# Minibinder design review: a Capnocytophaga RelE-family toxin

The target was the RelE-family toxin component of a Capnocytophaga toxin-antitoxin system.

Target sequence: MPTKKKIDWTHTAKIEFNEEIIYWIDEKENYAYAERIINETEKALSFIAENPYSCTPTDYENIRKVFVLNRYTIFFKINQEDIRILYFFNKDDNPKKIKLY

Starting binder: NLKLFKDFSSEKNRKIRDSILKIYVRYYKYLFKNDDPNFNLEEEIKELGAEIKDPEELKKAKSYIEKFEKEMKKLKKELEKEKEREKKELEKSQ

The two are predicted to dock like this:
Amino acid sequence: MPTKKKIDWTHTAKIEFNEEIIYWIDEKENYAYAERIINETEKALSFIAENPYSCTPTDYENIRKVFVLNRYTIFFKINQEDIRILYFFNKDDNPKKIKLY
Amino acid sequence: NLKLFKDFSSEKNRKIRDSILKIYVRYYKYLFKNDDPNFNLEEEIKELGAEIKDPEELKKAKSYIEKFEKEMKKLKKELEKEKEREKKELEKSQ
Repeated sequence: MPTKKKIDWTHTAKIEFNEEIIYWIDEKENYAYAERIINETEKALSFIAENPYSCTPTDYENIRKVFVLNRYTIFFKINQEDIRILYFFNKDDNPKKIKLY
Repeated sequence: NLKLFKDFSSEKNRKIRDSILKIYVRYYKYLFKNDDPNFNLEEEIKELGAEIKDPEELKKAKSYIEKFEKEMKKLKKELEKEKEREKKELEKSQ
């Protein structure tokens, strides 16, 4: 029984996640919250990898979402061989940046 | 990507976790933003280990620190591959 699909991040999602961590370390000097972001994102990705179709659907085929810390939304696409993380979206950012096709 | 933080909370010493996050941020900025040109990952890892005076604490942290260093080196290799791929794609579009 295949267990879980590999997680593959887009360039955009990597930038969004890393810029959030940098912000909380450099600007806010809040290491504890940066750790929360990291730990909760890791938990979310594990859940996505094991249960991709249990996550909240979007209007777009095979694209689902998961909320993290009531502040971030992970948008991901379910492919045959992998799961592609499309965005790590901060709800305070411009939602027009998100283009789901 | 988040493999470099896998089991991050398993390290109970908060000072060690904070130092790792600081090293990560500096390394990312060095790699992706051309910041801090004198940054040296091996020196930062060595200094982190030297700050742990308790032999038992050092023993517990050593495995995680080594795993973290390996993942940071993989990040550099992945970045180099992405830059080469982007360069080739740009050249093809021109």

All structures and binding outcomes here were predicted computationally, and none was measured.

## 1. Phenylalanine 8 to tyrosine, leucine 21 to glutamate

With these swaps, interaction with the target was predicted to be disfavoured, so the starting binder remained the parent sequence, the best design so far. Binder Leu21, in helix 2, had rested against target Ile25, Tyr31 and Glu35, whereas glutamate kept only Tyr31. Loop position 8 made no steady contact either way. An acid beside Glu35 was the likelier cause, though neither swap was tested alone.

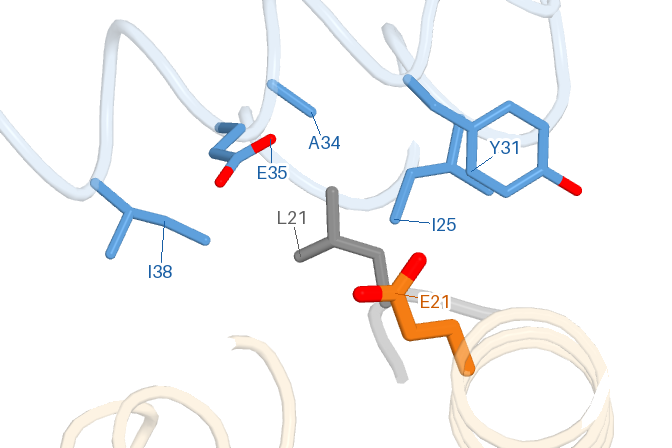
Leucine 21 to glutamate near target Ile25, Tyr31 and Glu35, with the old side chain gray, the new one orange and target residues blue. Dashes in these pictures mark polar contacts in a single prediction; some don't hold up in repeat predictions, and the text doesn't count them.

## 2. Leucine 2 to threonine, tyrosine 28 to serine

This pair made for an essentially unchanged binder in the prediction and was not kept. Threonine lost the contacts of the binder's loop residue Leu2 with target Phe17, Thr41 and Glu42. In helix 2, serine only grazed target Asn18 and Ile22, which Tyr28 had covered. The binder repositioned, perhaps compensating: its Arg17 and Lys22 met target Tyr31, and its Tyr24 met target Ile21.

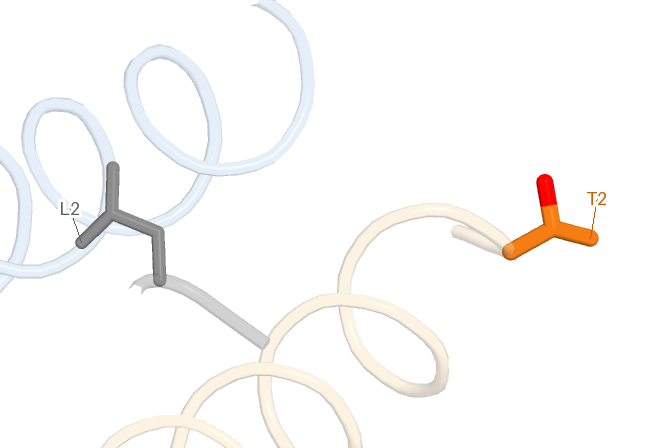
Leucine 2 to threonine, with the old binder overlaid on the new pose and no target residue near enough to draw.

## 3. Lysine 22 to tyrosine

Here the swap kept predicted binding steady, and the parent sequence stood. Binder Lys22, in helix 2, had only brushed target Tyr31, while tyrosine lay against it. Binder Glu78 also gained a hydrogen bond to target His11, but the added contacts brought no clear benefit.

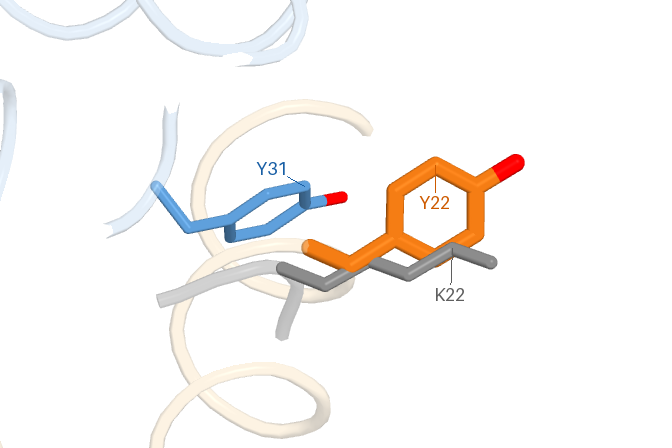
Lysine 22 to tyrosine beside target Tyr31.

## 4. Aspartate 18 to glutamate

Predicted affinity increased after this swap, and the mutant became the parent sequence. Binder Asp18, in helix 2, had touched target Tyr31 while sitting close to the like charge of target Glu35. Glutamate kept the ring contact without that close approach, suggesting that its extra methylene let the carboxylate escape repulsion. Binder Lys29 also settled against target Asp26.

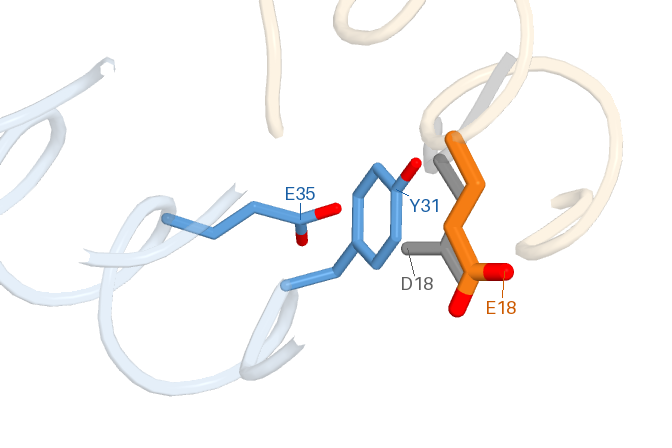
Aspartate 18 to glutamate with target Tyr31 and Glu35.

## 5. Leucine 2 to methionine, tyrosine 28 to threonine

What these swaps produced was largely unaltered predicted binding, and neither was retained. In the new parent sequence, Leu2 contacted target Trp9, Phe17, Thr41 and Leu45; methionine merely skimmed Ile38 and Glu42. Threonine 28 kept target Ile22 but lost Asn18 and the tyrosine's hydrogen bond to Glu19. The contacts did not explain why these losses cost so little.

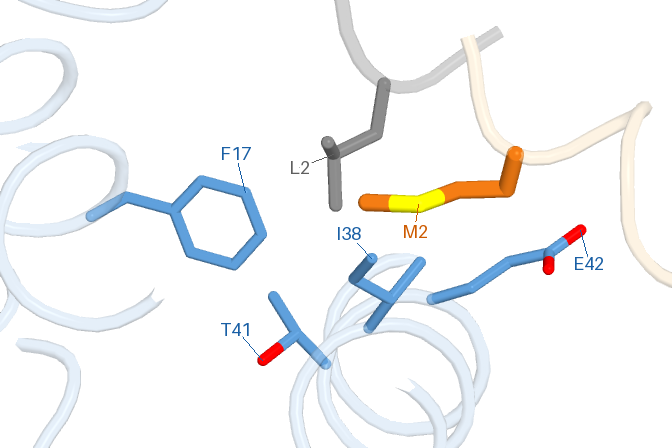
Leucine 2 to methionine, overlaid on the new pose, near target Phe17, Ile38, Thr41 and Glu42.

## 6. Asparagine 1 to leucine, leucine 21 to arginine

In this mutant, modelled interaction with the target was strongly disfavoured, and the parent sequence stayed. The binder's first residue traded target Lys14 for Phe17. Arginine 21 kept target Ile25 and Tyr31 and formed a salt bridge with Glu35. That bridge may not have repaid the cost of placing a charge in a partly nonpolar site, although the terminal swap could also have contributed.

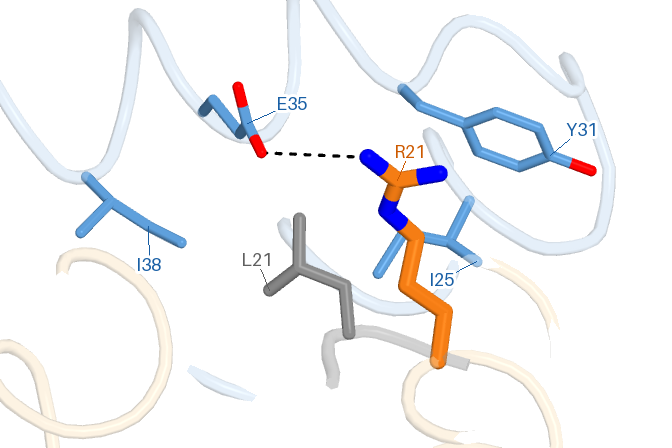
Leucine 21 to arginine among target Ile25, Tyr31, Glu35 and Ile38.

## 7. Tyrosine 28 to lysine

Against the target, this swap made for a far worse predicted binder and was dropped. Binder Tyr28 had lain across target Asn18, Glu19 and Ile22, hydrogen-bonding to Glu19. With lysine, the complex could not be modelled reliably, so no new contacts could be assigned. Since serine and threonine had been tolerated in paired swaps, the long, charged side chain seemed more at fault than the missing ring.

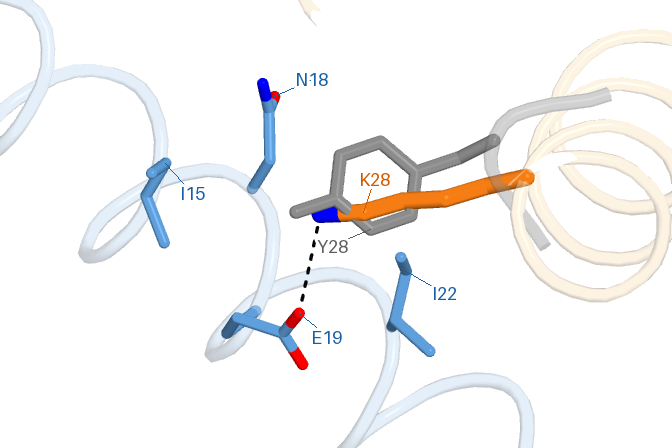
Tyrosine 28 to lysine with target Ile15, Asn18, Glu19 and Ile22.

## 8. Leucine 21 to glutamine, lysine 29 to leucine

Here the swaps sharply lowered predicted binding and were discarded. Glutamine held none of Leu21's contacts with target Ile25, Tyr31 and Glu35. Leucine 29, also in helix 2, could not maintain the lysine's salt bridge to target Asp26. The binder moved, and its Leu2 left target Trp9 and Leu45. Either the lost nonpolar contact or the lost charge pair could have been responsible.

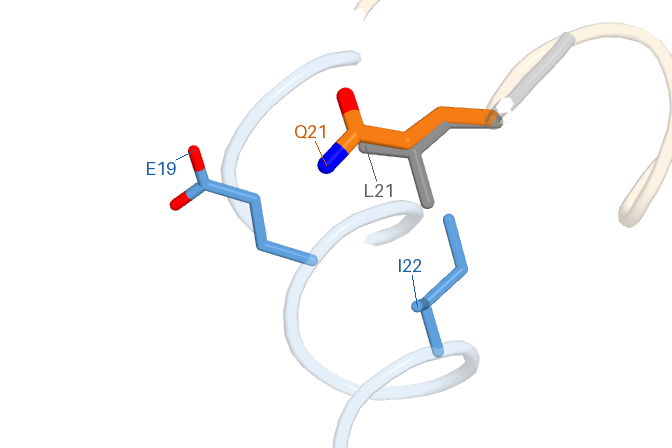
Leucine 21 to glutamine, overlaid on the new pose, with target Glu19 and Ile22.

## 9. Phenylalanine 8 to histidine

Computed affinity was maintained relative to the parent sequence, which stayed in place. Binder Phe8 had leaned on target Glu35, while histidine found no lasting partner. The backbone of binder Leu2 gained a hydrogen bond to target Glu42 as the residue left Trp9 and Leu45. Position 8 appeared to contribute little.

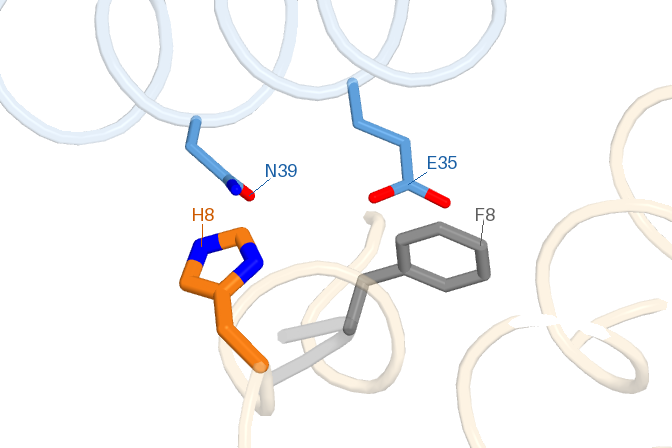
Phenylalanine 8 to histidine, overlaid on the new pose, near target Glu35 and Asn39.

## 10. Leucine 2 to phenylalanine, glutamate 71 to aspartate

What this pair produced was tighter predicted binding, and both swaps entered the parent sequence. Phenylalanine 2 lay against target Phe17 and Ile38, where leucine had reached Trp9, Phe17, Thr41 and Leu45. Binder Phe5 replaced Phe8 against target Glu35. Position 71, in helix 4, had no steady target contact before or after. An aromatic ring plausibly suited the nonpolar patch, but the gain could not be assigned to either swap.

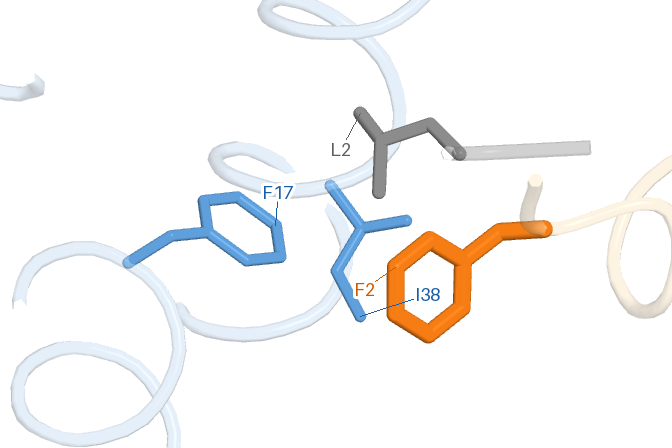
Leucine 2 to phenylalanine, overlaid on the new pose, against target Phe17 and Ile38.

## 11. Phenylalanine 5 to leucine

Under this swap, interaction with the target was predicted to be heavily disfavoured, so Phe5 stayed. In the binder's first helix, its ring had spanned target Glu35, Ile38 and Asn39. Leucine reached only Ile38, although binder Arg17 gained packing against Glu35. Reduced coverage of this stretch of target helix was a possible cause.

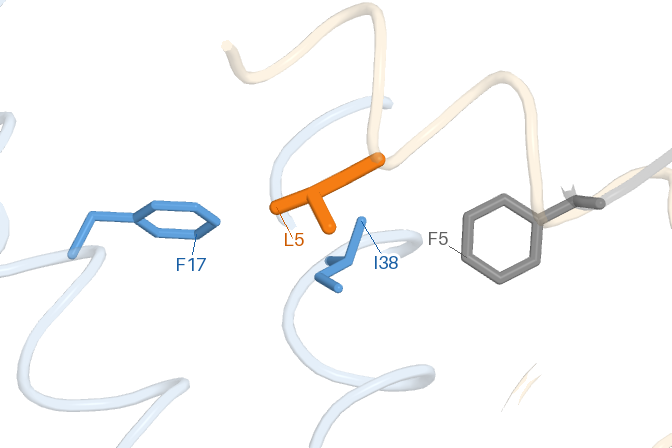
Phenylalanine 5 to leucine, overlaid on the new pose, with target Phe17 and Ile38.

## 12. Phenylalanine 5 to leucine, lysine 33 to tyrosine

Together these swaps made for a binder predicted to match the parent sequence, which was kept. This time Leu5 reached target Glu35 as well as Ile38, losing only Asn39. In a binder loop, Tyr33 replaced the lysine's salt bridge to target Glu19 with a hydrogen bond and touched target Leu100. The cost of Leu5 thus depended on context, perhaps on how well it seated or on that added contact.

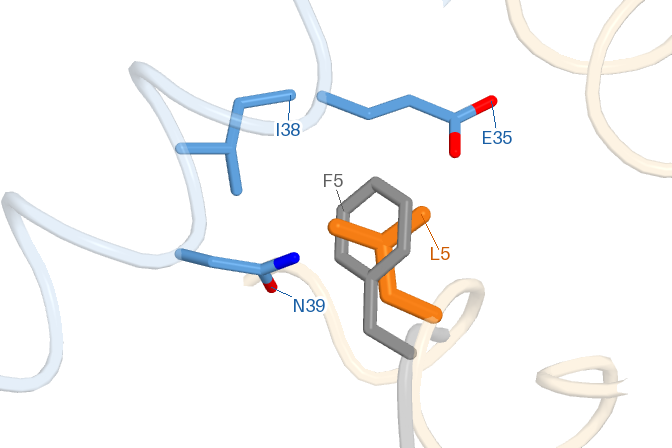
Phenylalanine 5 to leucine beside target Glu35, Ile38 and Asn39.

## 13. Lysine 33 to tyrosine

Alone, this swap kept modelled binding steady and was not adopted. Tyrosine again exchanged the salt bridge to target Glu19 for a hydrogen bond, now without reaching Leu100. A neutral donor apparently served about as well as a charge, and its offsetting of Leu5 in the previous mutant was not a simple additive gain.

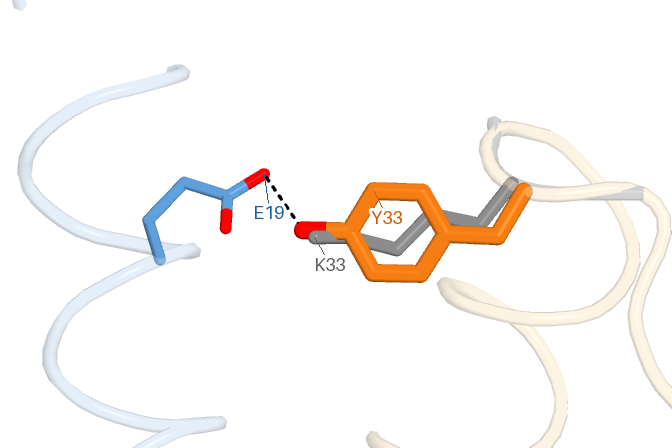
Lysine 33 to tyrosine beside target Glu19.

## 14. Leucine 75 to glutamine

Predicted affinity decreased following this swap, and Leu75 was retained. From binder helix 4, it had nestled against target His11, Lys14 and Ile15. Glutamine hydrogen-bonded to Lys14 but left His11 and Ile15. The binder also shifted, breaking the hydrogen bond from its Tyr28 to target Glu19. A nonpolar side chain here probably helped hold helix 2 in position too.

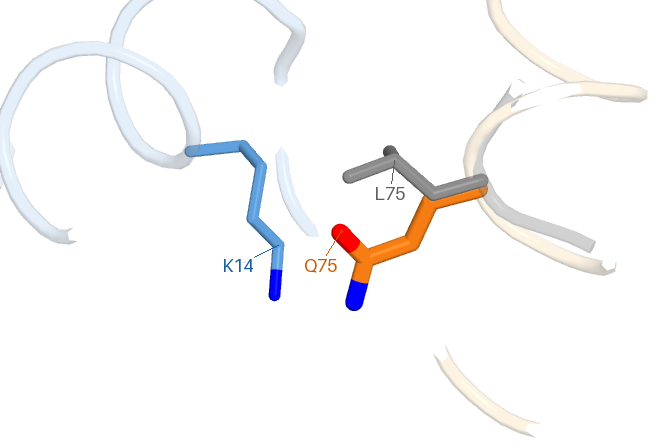
Leucine 75 to glutamine, overlaid on the new pose, with target Lys14.

## 15. Phenylalanine 2 to leucine, lysine 33 to tyrosine

What these swaps produced was much the same predicted binding, leaving the parent sequence unchanged. The restored Leu2 kept target Ile38 but traded Phe17 for Glu42, while Tyr33 lay against target Glu19 and hydrogen-bonded to it in place of the salt bridge. Because Tyr33 alone had been neutral, this weakened the case that Phe2 by itself explained the gain in mutant 10.

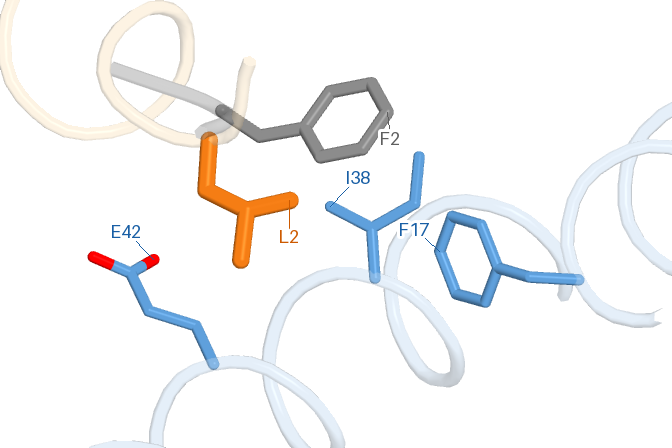
Phenylalanine 2 to leucine near target Phe17, Ile38 and Glu42.

## 16. Tyrosine 24 to arginine

With this swap, interaction with the target was predicted to be essentially unaffected, and Tyr24 stayed. In binder helix 2, it had rested on target Asn18 and hydrogen-bonded to it, whereas arginine made only glancing contact. Binder Phe2 picked up target Trp9 and Leu45, which may have offset the loss.

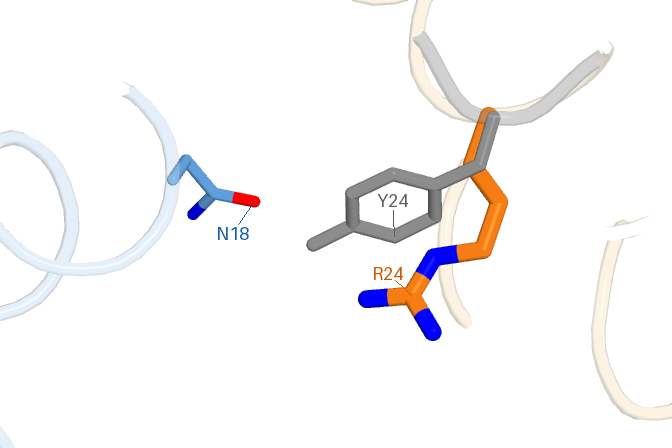
Tyrosine 24 to arginine beside target Asn18.

## What the predictions favoured

The best design was mutant 10, carrying leucine 2 to phenylalanine, aspartate 18 to glutamate and glutamate 71 to aspartate. Its interface was confidently modelled, and its predicted binding was far better than that of the starting binder.

Final binder: NFKLFKDFSSEKNRKIRESILKIYVRYYKYLFKNDDPNFNLEEEIKELGAEIKDPEELKKAKSYIEKFEKDMKKLKKELEKEKEREKKELEKSQ

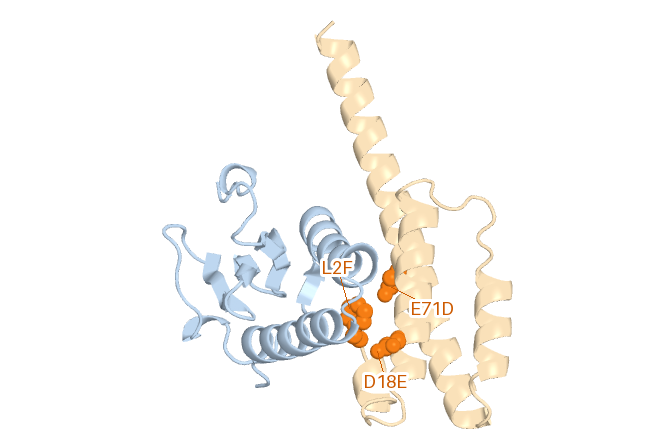
The final complex, with the target pale blue, the binder pale orange and side chains differing from the start as orange spheres.

The predictions favoured nonpolar side chains against the target's helices: binder Phe5 over target Ile38, Leu21 against Ile25 and Tyr31, and Leu75 against His11 and Ile15. Binder Val25, against target Ile22 and Ile25, and Leu79, against His11 and Ile15, extended that surface but were never varied. Phenylalanine at position 2 suited target Phe17 and Ile38, though its own contribution remained uncertain.

Around these, the favoured design met the target's acids with complementary partners: binder Arg17 with Glu35, Lys29 with Asp26, and Tyr28 and Lys33 with Glu19. Binder Glu78 and Glu82 hydrogen-bonded to target His11. Glutamate rather than aspartate at binder position 18 was the only improvement traced to a single swap, probably because it kept negative charge clear of target Glu35. Binder positions 8, 22, 24 and 33 each accepted a swap with little predicted change.

The predictions argued against lysine at binder position 28, glutamine at 75 and, on its own, leucine at 5. They also disfavoured every mutant with a polar or charged residue at 21, although each carried a second swap. At positions 21 and 75, a new salt bridge or hydrogen bond was not enough to make such a mutant match its leucine-bearing parent sequence.